# Substitutions in a minibinder against an Actinomycetota transcriptional repressor

Target sequence: MRTHEQPATDSDLADTLHARGQRATSQRLILYRALRELDRHATADELLRASAERLPNLSLPTVYATLELFEELGLVRRVAVEAGPALWDPRVDPHQHFACRSCGRVIDLDVPARAGTAMAVARAAGHAPDSAQVVVVGLCRDCAHGPADV

Starting binder, 71 residues: GRIEVKERKKDSKGREYDFDFPVYVDDPDAEVSVSIEEPDDDDSPYWYVMIKKRVGGVEQTYMFKIKKEPN

Predicted complex (target, then binder):
Amino acid sequence: MRTHEQPATDSDLADTLHARGQRATSQRLILYRALRELDRHATADELLRASAERLPNLSLPTVYATLELFEELGLVRRVAVEAGPALWDPRVDPHQHFACRSCGRVIDLDVPARAGTAMAVARAAGHAPDSAQVVVVGLCRDCAHGPADV
Amino acid sequence: GRIEVKERKKDSKGREYDFDFPVYVDDPDAEVSVSIEEPDDDDSPYWYVMIKKRVGGVEQTYMFKIKKEPN
Repeated sequence: MRTHEQPATDSDLADTLHARGQRATSQRLILYRALRELDRHATADELLRASAERLPNLSLPTVYATLELFEELGLVRRVAVEAGPALWDPRVDPHQHFACRSCGRVIDLDVPARAGTAMAVARAAGHAPDSAQVVVVGLCRDCAHGPADV
Repeated sequence: GRIEVKERKKDSKGREYDFDFPVYVDDPDAEVSVSIEEPDDDDSPYWYVMIKKRVGGVEQTYMFKIKKEPN
């Protein structure tokens, strides 16, 4: 269970933003709370809809820009999926993902990544890599064994 | 398919930018629209390109950013 570093009171998030030279605007505080309350991977569209009552005039580019700021600060993670819109994960501890090629669901896997090797190989080849992720692709439990598949 | 996006836009500070790029669409039944917008934050160094793909009543929005340069 995460400690106070992860549970976001507005004060805790504001302190994190200020420590990184960022303003703690009400939009940023509300969006972060909404993403944490969703407690799942979300697209920017889903976050916009979840925030609509509290931020009725919020634009989708603003949500996306805010999510990218949060990623830069380590407050969320972008999930690398082959197809579909970008997914944003409020869970920042190391974990991997399973992507269902049938329904598009992205599911958390609690398995340590081997991404360090891929990064090292890319550097040895003369590239300047920024990140690496592992995604397992296949059929999720429901698509492999559910009533629709039976 | 291939959609050519050619637009001229002004940012919130009146600076003009030209956009000329393709968007590739692999599903012939997909309806695709492209828009280029700024976030509400006037200090953003980026344009955001929204690609809305609609297939069978389902819409997905893809987004990527373009840095506000070069001069």

The site on the repressor centred on a helical stretch containing Leu60, Pro61, Thr62, Tyr64, Ala65 and Glu68, a largely nonpolar surface with polar groups at its margins. Arg23, Arg28 and a loop carrying Gly84 and Pro85 flanked it.

The starting binder covered this surface with strands 3 to 5. Its Glu37, Tyr48, Met50, Thr61 and Met63 lay against the target helix, its Gln60 and Tyr62 met the flanking loop, and its Lys65 paired with target Glu68. In a binder loop, Pro39 and Asp40 contacted target Thr62, while Asp41 and Asp43 formed salt bridges with target Arg28 and Arg23, respectively.

All structures and effects on binding reported here were computed predictions, and none was measured. Each trial was built on, and compared with, the best design up to that point, called the reference. Substitutions always refer to the binder.

## Trial 1: Met63Tyr

Met63Tyr, in strand 5, outperformed the starting design in silico by a wide margin. The methionine had packed against target Leu60, Pro61 and Tyr64, with a backbone hydrogen bond to Tyr64. Tyrosine kept only the packing on Tyr64, but also lay against target Glu68 and hydrogen-bonded to it. Binder Met50 gained contact with target Tyr64 as well. A rigid ring with a polar tip probably suited this boundary between nonpolar and charged surface. The variant became the reference.

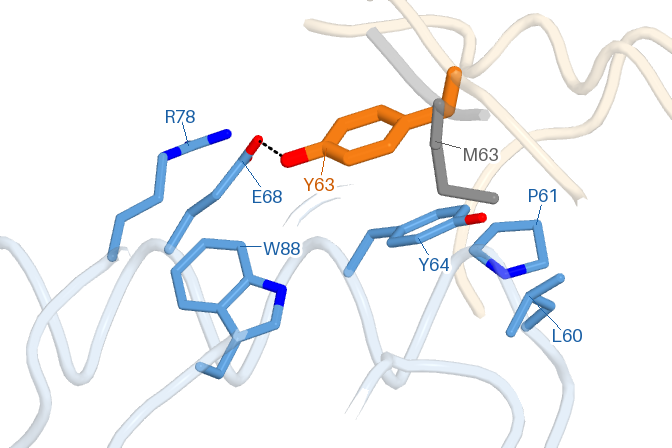
Met63Tyr near target Leu60, Pro61, Tyr64 and Glu68, with the old side chain in gray, the new one in orange and target residues in blue. The close-ups each come from a single predicted structure, whose polar contacts are dashed; only those that persist from model to model count as bonds in the text.

## Trial 2: Met50Trp

Met50Trp was predicted to impair binding severely. In strand 4, methionine had fitted against target Leu60, Pro61 and Tyr64, whereas the tryptophan variant could not be placed on the target with confidence. A flexible thioether chain can adapt to a tight nonpolar space, and the bulky, rigid indole may not have fitted. The reference was unchanged.

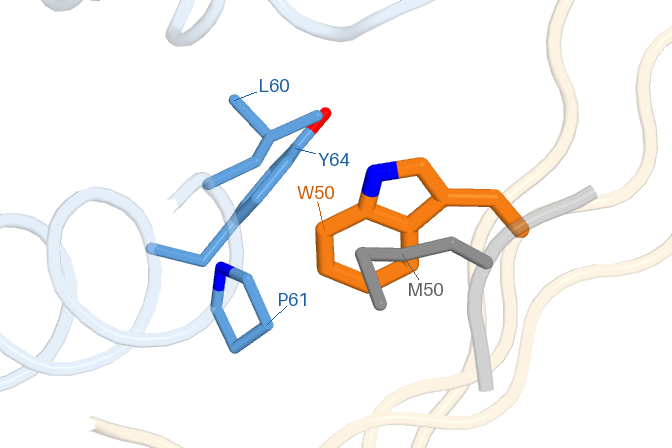
Met50Trp beside target Leu60, Pro61 and Tyr64.

## Trial 3: Glu37Phe/Tyr63Phe

With Glu37Phe/Tyr63Phe, the modelled interface deteriorated sharply. Glu37, in strand 3, had rested on target Pro61, and Tyr63 had engaged target Tyr64 and Glu68. No reliable binding geometry emerged for the variant. Phenylalanine at 63 lacked the hydroxyl needed to bond with Glu68, and a ring at 37 could have crowded Pro61, but the two effects could not be separated. Neither substitution was kept.

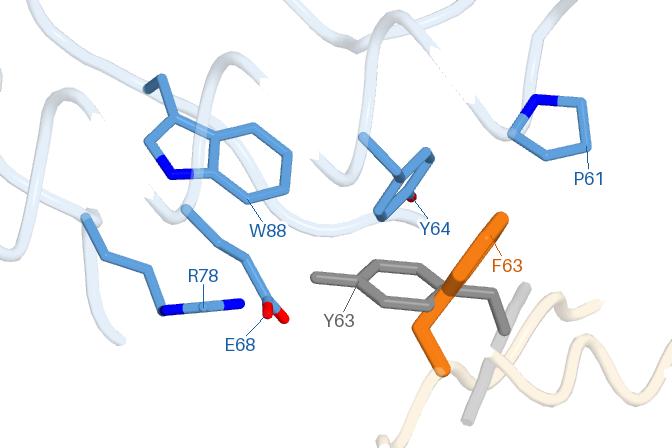
Tyr63Phe, one of the paired substitutions, near target Tyr64, Glu68 and Arg78.

## Trial 4: Asp40Pro

The loop substitution Asp40Pro fell far short of the reference in silico. Aspartate had hydrogen-bonded to target Thr62 through both backbone and side chain. Proline only grazed target Ser59 and Thr62, and neighbouring binder Pro39 lost its contact with target Ala65. Proline has no amide hydrogen and restricts backbone geometry, either of which could have kept the loop from bonding to Thr62. It was discarded.

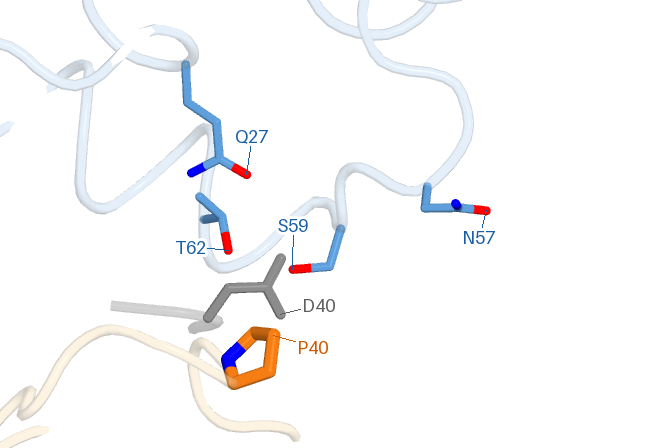
Asp40Pro near target Ser59 and Thr62.

## Trial 5: Tyr48Met

A large loss of predicted binding followed Tyr48Met. This strand 4 tyrosine had spanned target Pro61, Tyr64 and Ala65 and hydrogen-bonded to Glu68. With methionine, the position of the binder became uncertain. The side chain remained hydrophobic but offered neither a flat ring nor a hydrogen-bond donor, and either loss could have contributed. Tyr48 was retained.

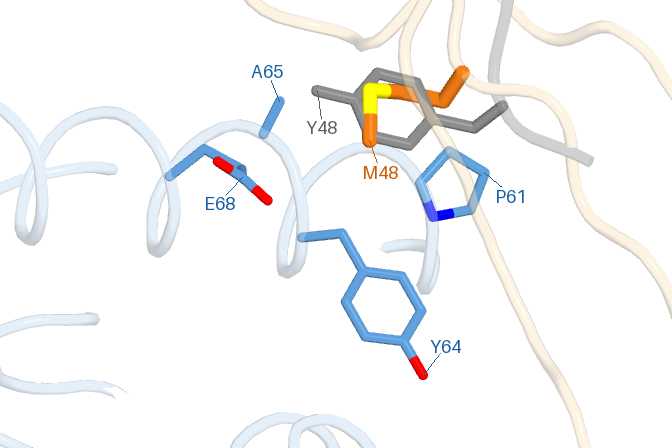
Tyr48Met with target Pro61, Tyr64, Ala65 and Glu68.

## Trial 6: Glu37Val/Tyr62Gln

Glu37Val/Tyr62Gln greatly underperformed in silico. Before the change, Glu37 had touched target Pro61, and Tyr62 in strand 5 had lain on target Gly84 and Pro85. Afterwards, no dependable complex was obtained. Glutamine may have been a poor replacement for an aromatic face against that loop, although the branched valine could also have been responsible. The pair was dropped.

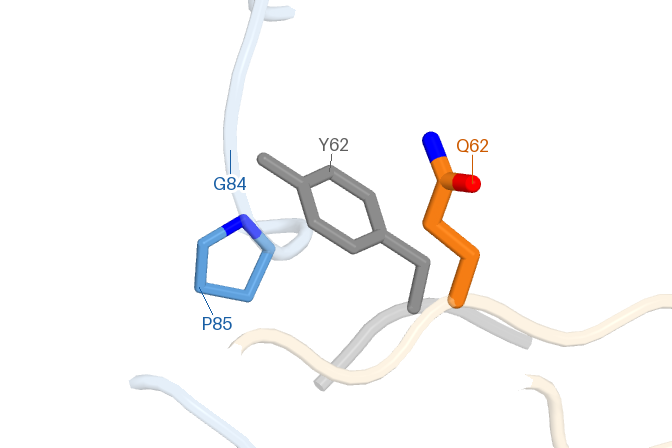
Tyr62Gln, one of the paired substitutions, beside target Gly84 and Pro85.

## Trial 7: Asp40Met

Asp40Met was predicted to impair binding, though less than proline had. Methionine preserved the backbone hydrogen bond to target Thr62 and packed on target Asn57, Leu58 and Ser59, but gave up the side-chain hydrogen bond. The added packing apparently did not compensate for losing a short polar group at this fairly polar edge. The surviving backbone bond may explain the milder penalty. Aspartate stayed in place.

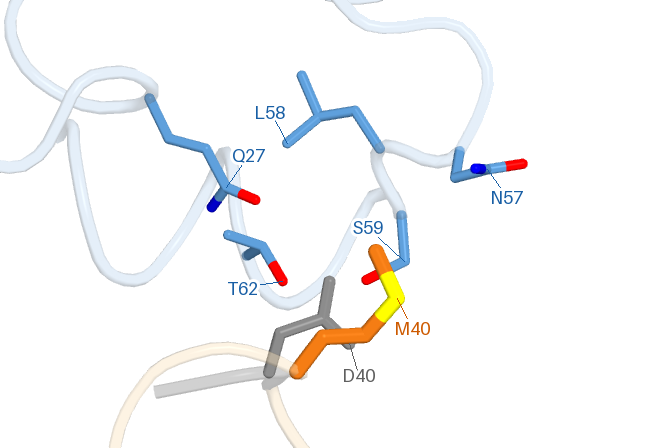
Asp40Met near target Asn57, Leu58, Ser59 and Thr62.

## Trial 8: Glu37Gly/Tyr62Phe

The modelled interface improved with Glu37Gly/Tyr62Phe. Glycine left only a marginal contact with target Pro61, while phenylalanine covered target Gly84 and Pro85 as tyrosine had. The contacts did not account for the gain. Removing a carboxylate from beside a nonpolar proline could have helped, as could removing the hydroxyl at 62, but neither change was tested alone. Both entered the reference.

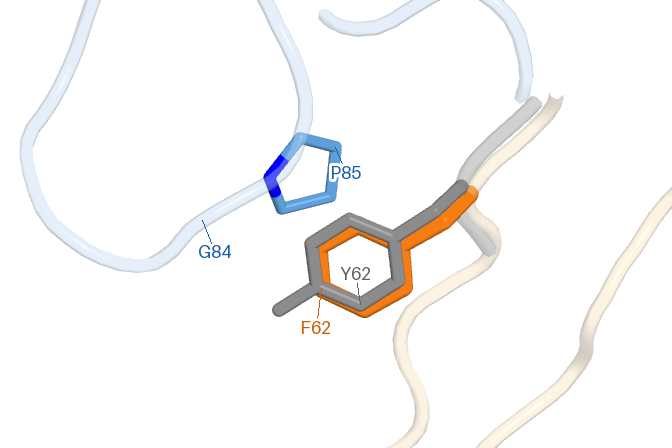
Tyr62Phe, one of the paired substitutions, against target Gly84 and Pro85.

## Trial 9: Phe64Ala

Phe64Ala, in strand 5, caused a steep decline in predicted binding. Neither residue made a persistent contact with the target, yet binder Asp40 lost its side-chain hydrogen bond to target Thr62. Side chains alternate faces along a strand, so Phe64 probably pointed away from the interface and supported the fold that presented its neighbours, Tyr63 and Lys65. The phenylalanine was kept.

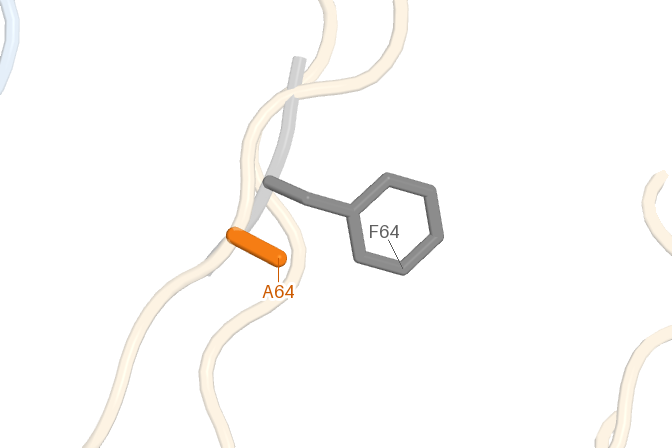
Phe64Ala, with no target residue close enough to be drawn.

## Trial 10: Lys10Arg

Lys10Arg left predicted binding essentially unchanged. Position 10, in strand 1, had no lasting contact with the target as either residue. A neutral result was consistent with a charge-conserving exchange outside the interface, and the reference kept its lysine.

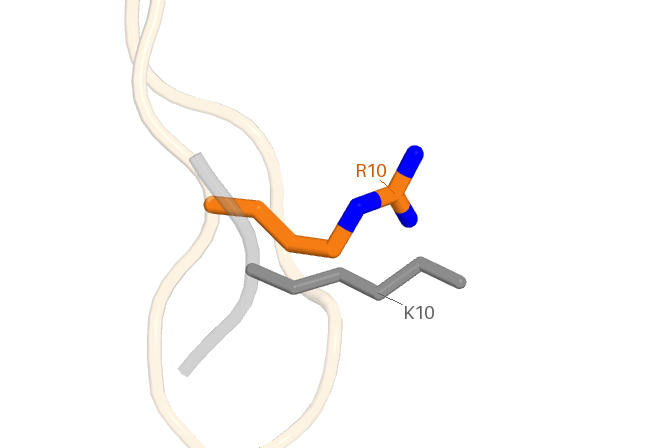
Lys10Arg, with no target residue within drawing range.

## Trial 11: Ser44Asn

Ser44Asn outperformed the reference in silico. The loop serine had made no stable contact with the target, and asparagine only brushed target Ala65. However, binder Pro39 and Asp40 both regained packing on target Thr62, which had been present in the starting design but had since lapsed. Asparagine often stabilizes turns, so it may have acted indirectly by seating the loop more closely. This variant became the reference.

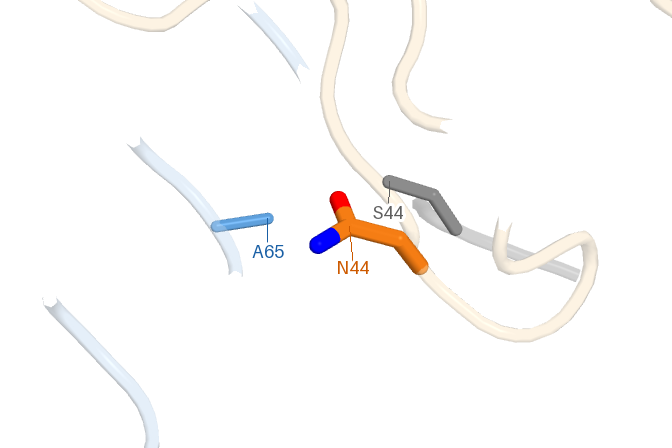
Ser44Asn near target Ala65.

## Trial 12: Tyr48Gln

Tyr48Gln was predicted to weaken binding drastically. In this reference, the tyrosine packed on target Pro61, Tyr64, Ala65 and Glu68 and hydrogen-bonded to Glu68. The glutamine variant had no well-defined placement. An amide can donate hydrogen bonds, but it presumably lacked the reach and broad packing surface of the phenol. The substitution was not adopted.

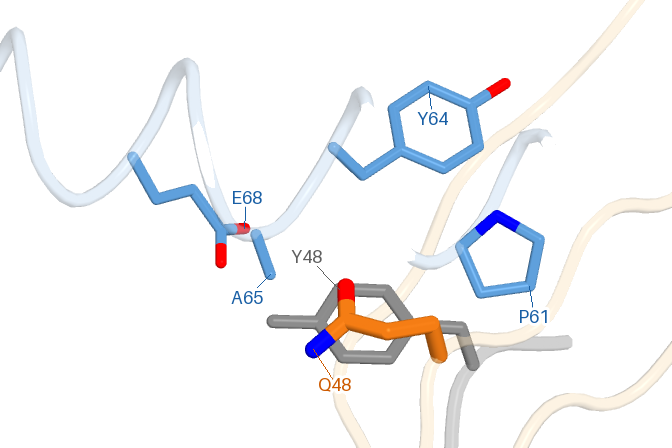
Tyr48Gln laid onto the earlier design's pose, with target Pro61, Tyr64, Ala65 and Glu68.

## Trial 13: Tyr48Met/Phe62Tyr

The modelled interface deteriorated greatly with Tyr48Met/Phe62Tyr. Tyr48 had covered the target helix, and Phe62 had covered target Gly84 and Pro85, but the variant gave no trustworthy arrangement to compare. Tyr48Met alone had produced a similar loss in trial 5, whereas Tyr62 had been accommodated in earlier references. The methionine was therefore the likelier cause. Neither change was carried forward.

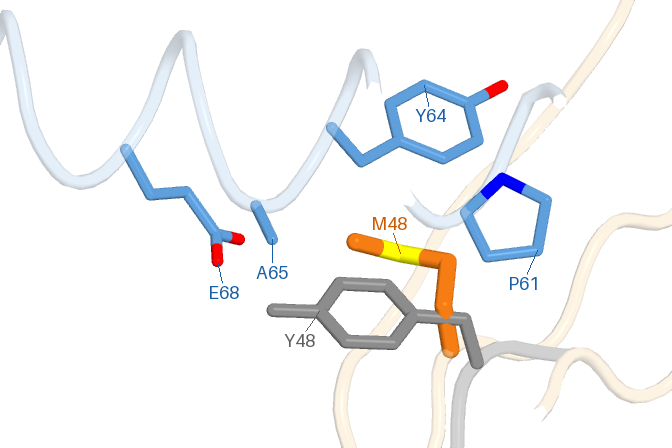
Tyr48Met from the paired variant, laid onto the earlier design's pose near target Pro61, Tyr64, Ala65 and Glu68.

## Trial 14: Pro39Leu

Pro39Leu underperformed badly in silico. Proline had nestled against target Pro61, Thr62 and Ala65; leucine instead met target Ala65 and Thr66, and the binder shifted. Binder Asp40 lost its packing and backbone bond at target Thr62, and binder Tyr48 lost contact with target Tyr64.

New contacts did not offset these losses: binder Ser35 packed on target Pro61, while binder Glu38 and Asp40 hydrogen-bonded to target Thr62 and Thr25, respectively. The compact proline ring had probably both fitted the helix and fixed the loop's shape, and it was retained.

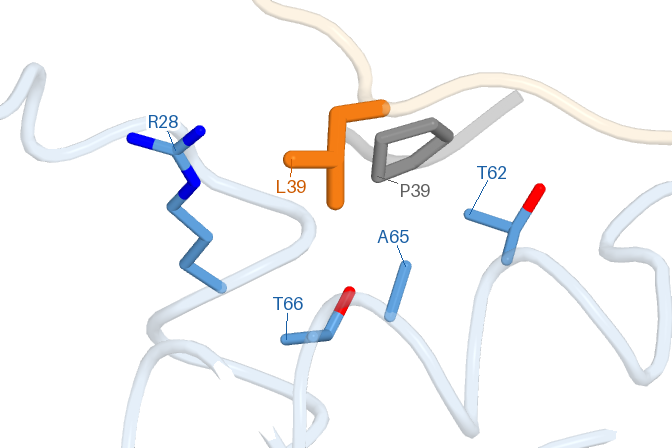
Pro39Leu with the old binder laid onto the new pose, near target Thr62, Ala65 and Thr66.

## Trial 15: Asp40Glu/Phe62Gly

Predicted binding was much poorer with Asp40Glu/Phe62Gly. Glutamate kept the backbone bond to target Thr62 and reached target Gln27 with a new hydrogen bond, but lost the packing on Thr62. Glycine abandoned target Gly84 and Pro85, and binder Gln60 also lost contact with Pro85. Uncovering that loop was a plausible cause, although the longer acid at 40 and glycine's tendency to destabilize strands may have contributed. The reference stood.

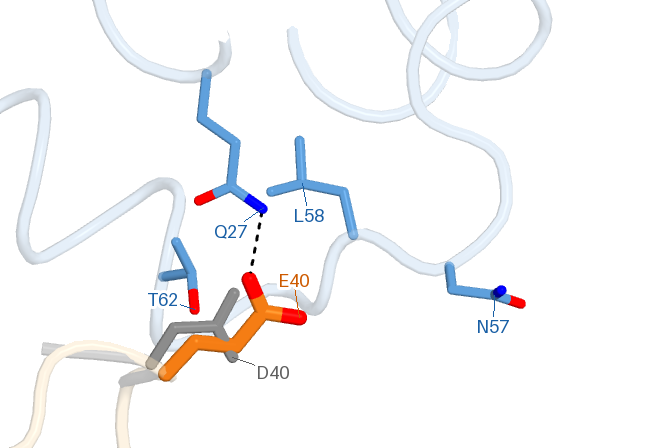
Asp40Glu, one of the paired substitutions, near target Gln27 and Thr62.

## Trial 16: Tyr48Phe

Tyr48Phe was predicted to impair binding heavily. It preserved the ring that had lain across target Pro61, Tyr64 and Ala65 and removed only the hydroxyl that bonded to target Glu68, yet the binder no longer had a confident placement. Together with the methionine and glutamine results, this suggested a need for a hydroxyl held in position by the ring. Tyrosine remained at 48.

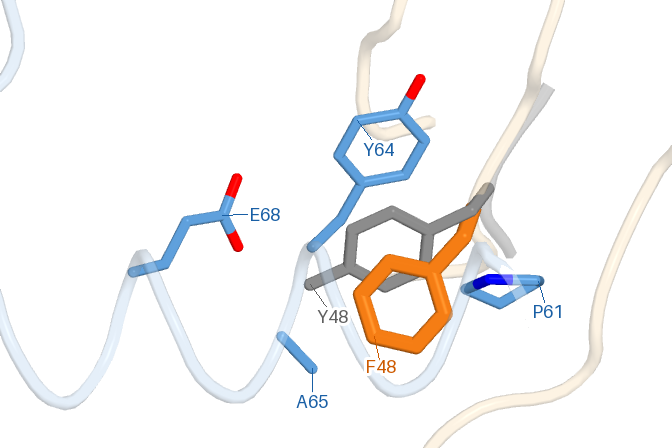
Tyr48Phe laid onto the earlier design's pose, beside target Pro61, Tyr64, Ala65 and Glu68.

## Trial 17: Tyr63Met

The reversion Tyr63Met strongly underperformed the reference in silico. Tyrosine had packed on target Tyr64 and Glu68 and, by this stage, hydrogen-bonded to both target Glu68 and Arg78. Methionine only packed on target Leu60 and Tyr64.

Elsewhere, binder Tyr48 lost its packing on target Glu68, and binder Met50 lost contact with target Tyr64. Binder Thr61 lost a hydrogen bond to target Asp45, and binder Glu59 came close to that like-charged residue. Tyr63 thus appeared to organize the surrounding interface, consistent with trial 1, and was kept.

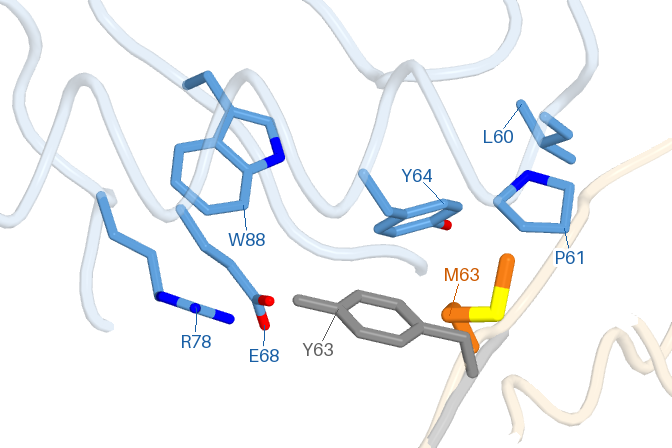
Tyr63Met near target Leu60, Tyr64, Glu68 and Arg78.

## Final design

The best design came from trial 11 and carried Glu37Gly/Ser44Asn/Tyr62Phe/Met63Tyr. It far outperformed the starting binder in silico, and its interface was predicted with confidence.

Final sequence: GRIEVKERKKDSKGREYDFDFPVYVDDPDAEVSVSIGEPDDDDNPYWYVMIKKRVGGVEQTFYFKIKKEPN

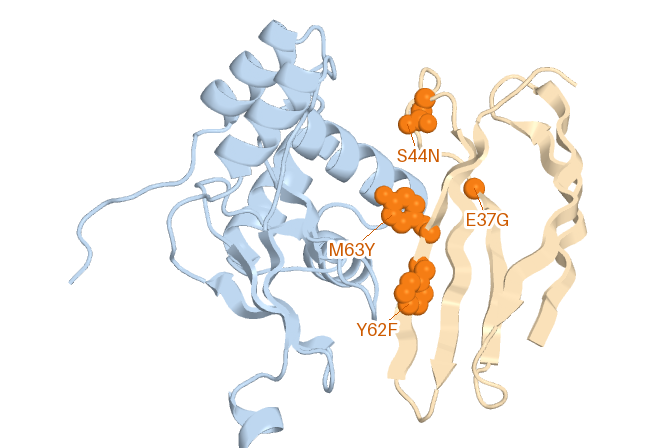
The final complex, with the target in pale blue, the binder in pale orange and side chains that differ from the start as orange spheres.

## What the target wants from a binder

The predictions favored tyrosines at binder positions 48 and 63, with their rings on the helix around target Tyr64 and their hydroxyls directed at target Glu68. Flexible Met50 filled the space beside target Leu60 and Pro61. An aromatic residue at 62 covered target Gly84 and Pro85, and phenylalanine there was favored in combination with Gly37.

In the binder loop, the predictions favored rigid Pro39 and short, polar Asp40 against target Thr62, apparently helped by Asn44. Binder Asp41, Thr61 and Lys65 supplied polar partners for target Arg28, Asp45 and Glu68, respectively, although these positions were never varied.

The changes to avoid, on these predictions, were replacing either tyrosine, placing tryptophan at 50, leucine at 39, or proline or methionine at 40, and truncating Phe64 behind the interface. Nonaromatic residues at 62 and phenylalanine or valine at 37 were also suspect, but were tested only in pairs.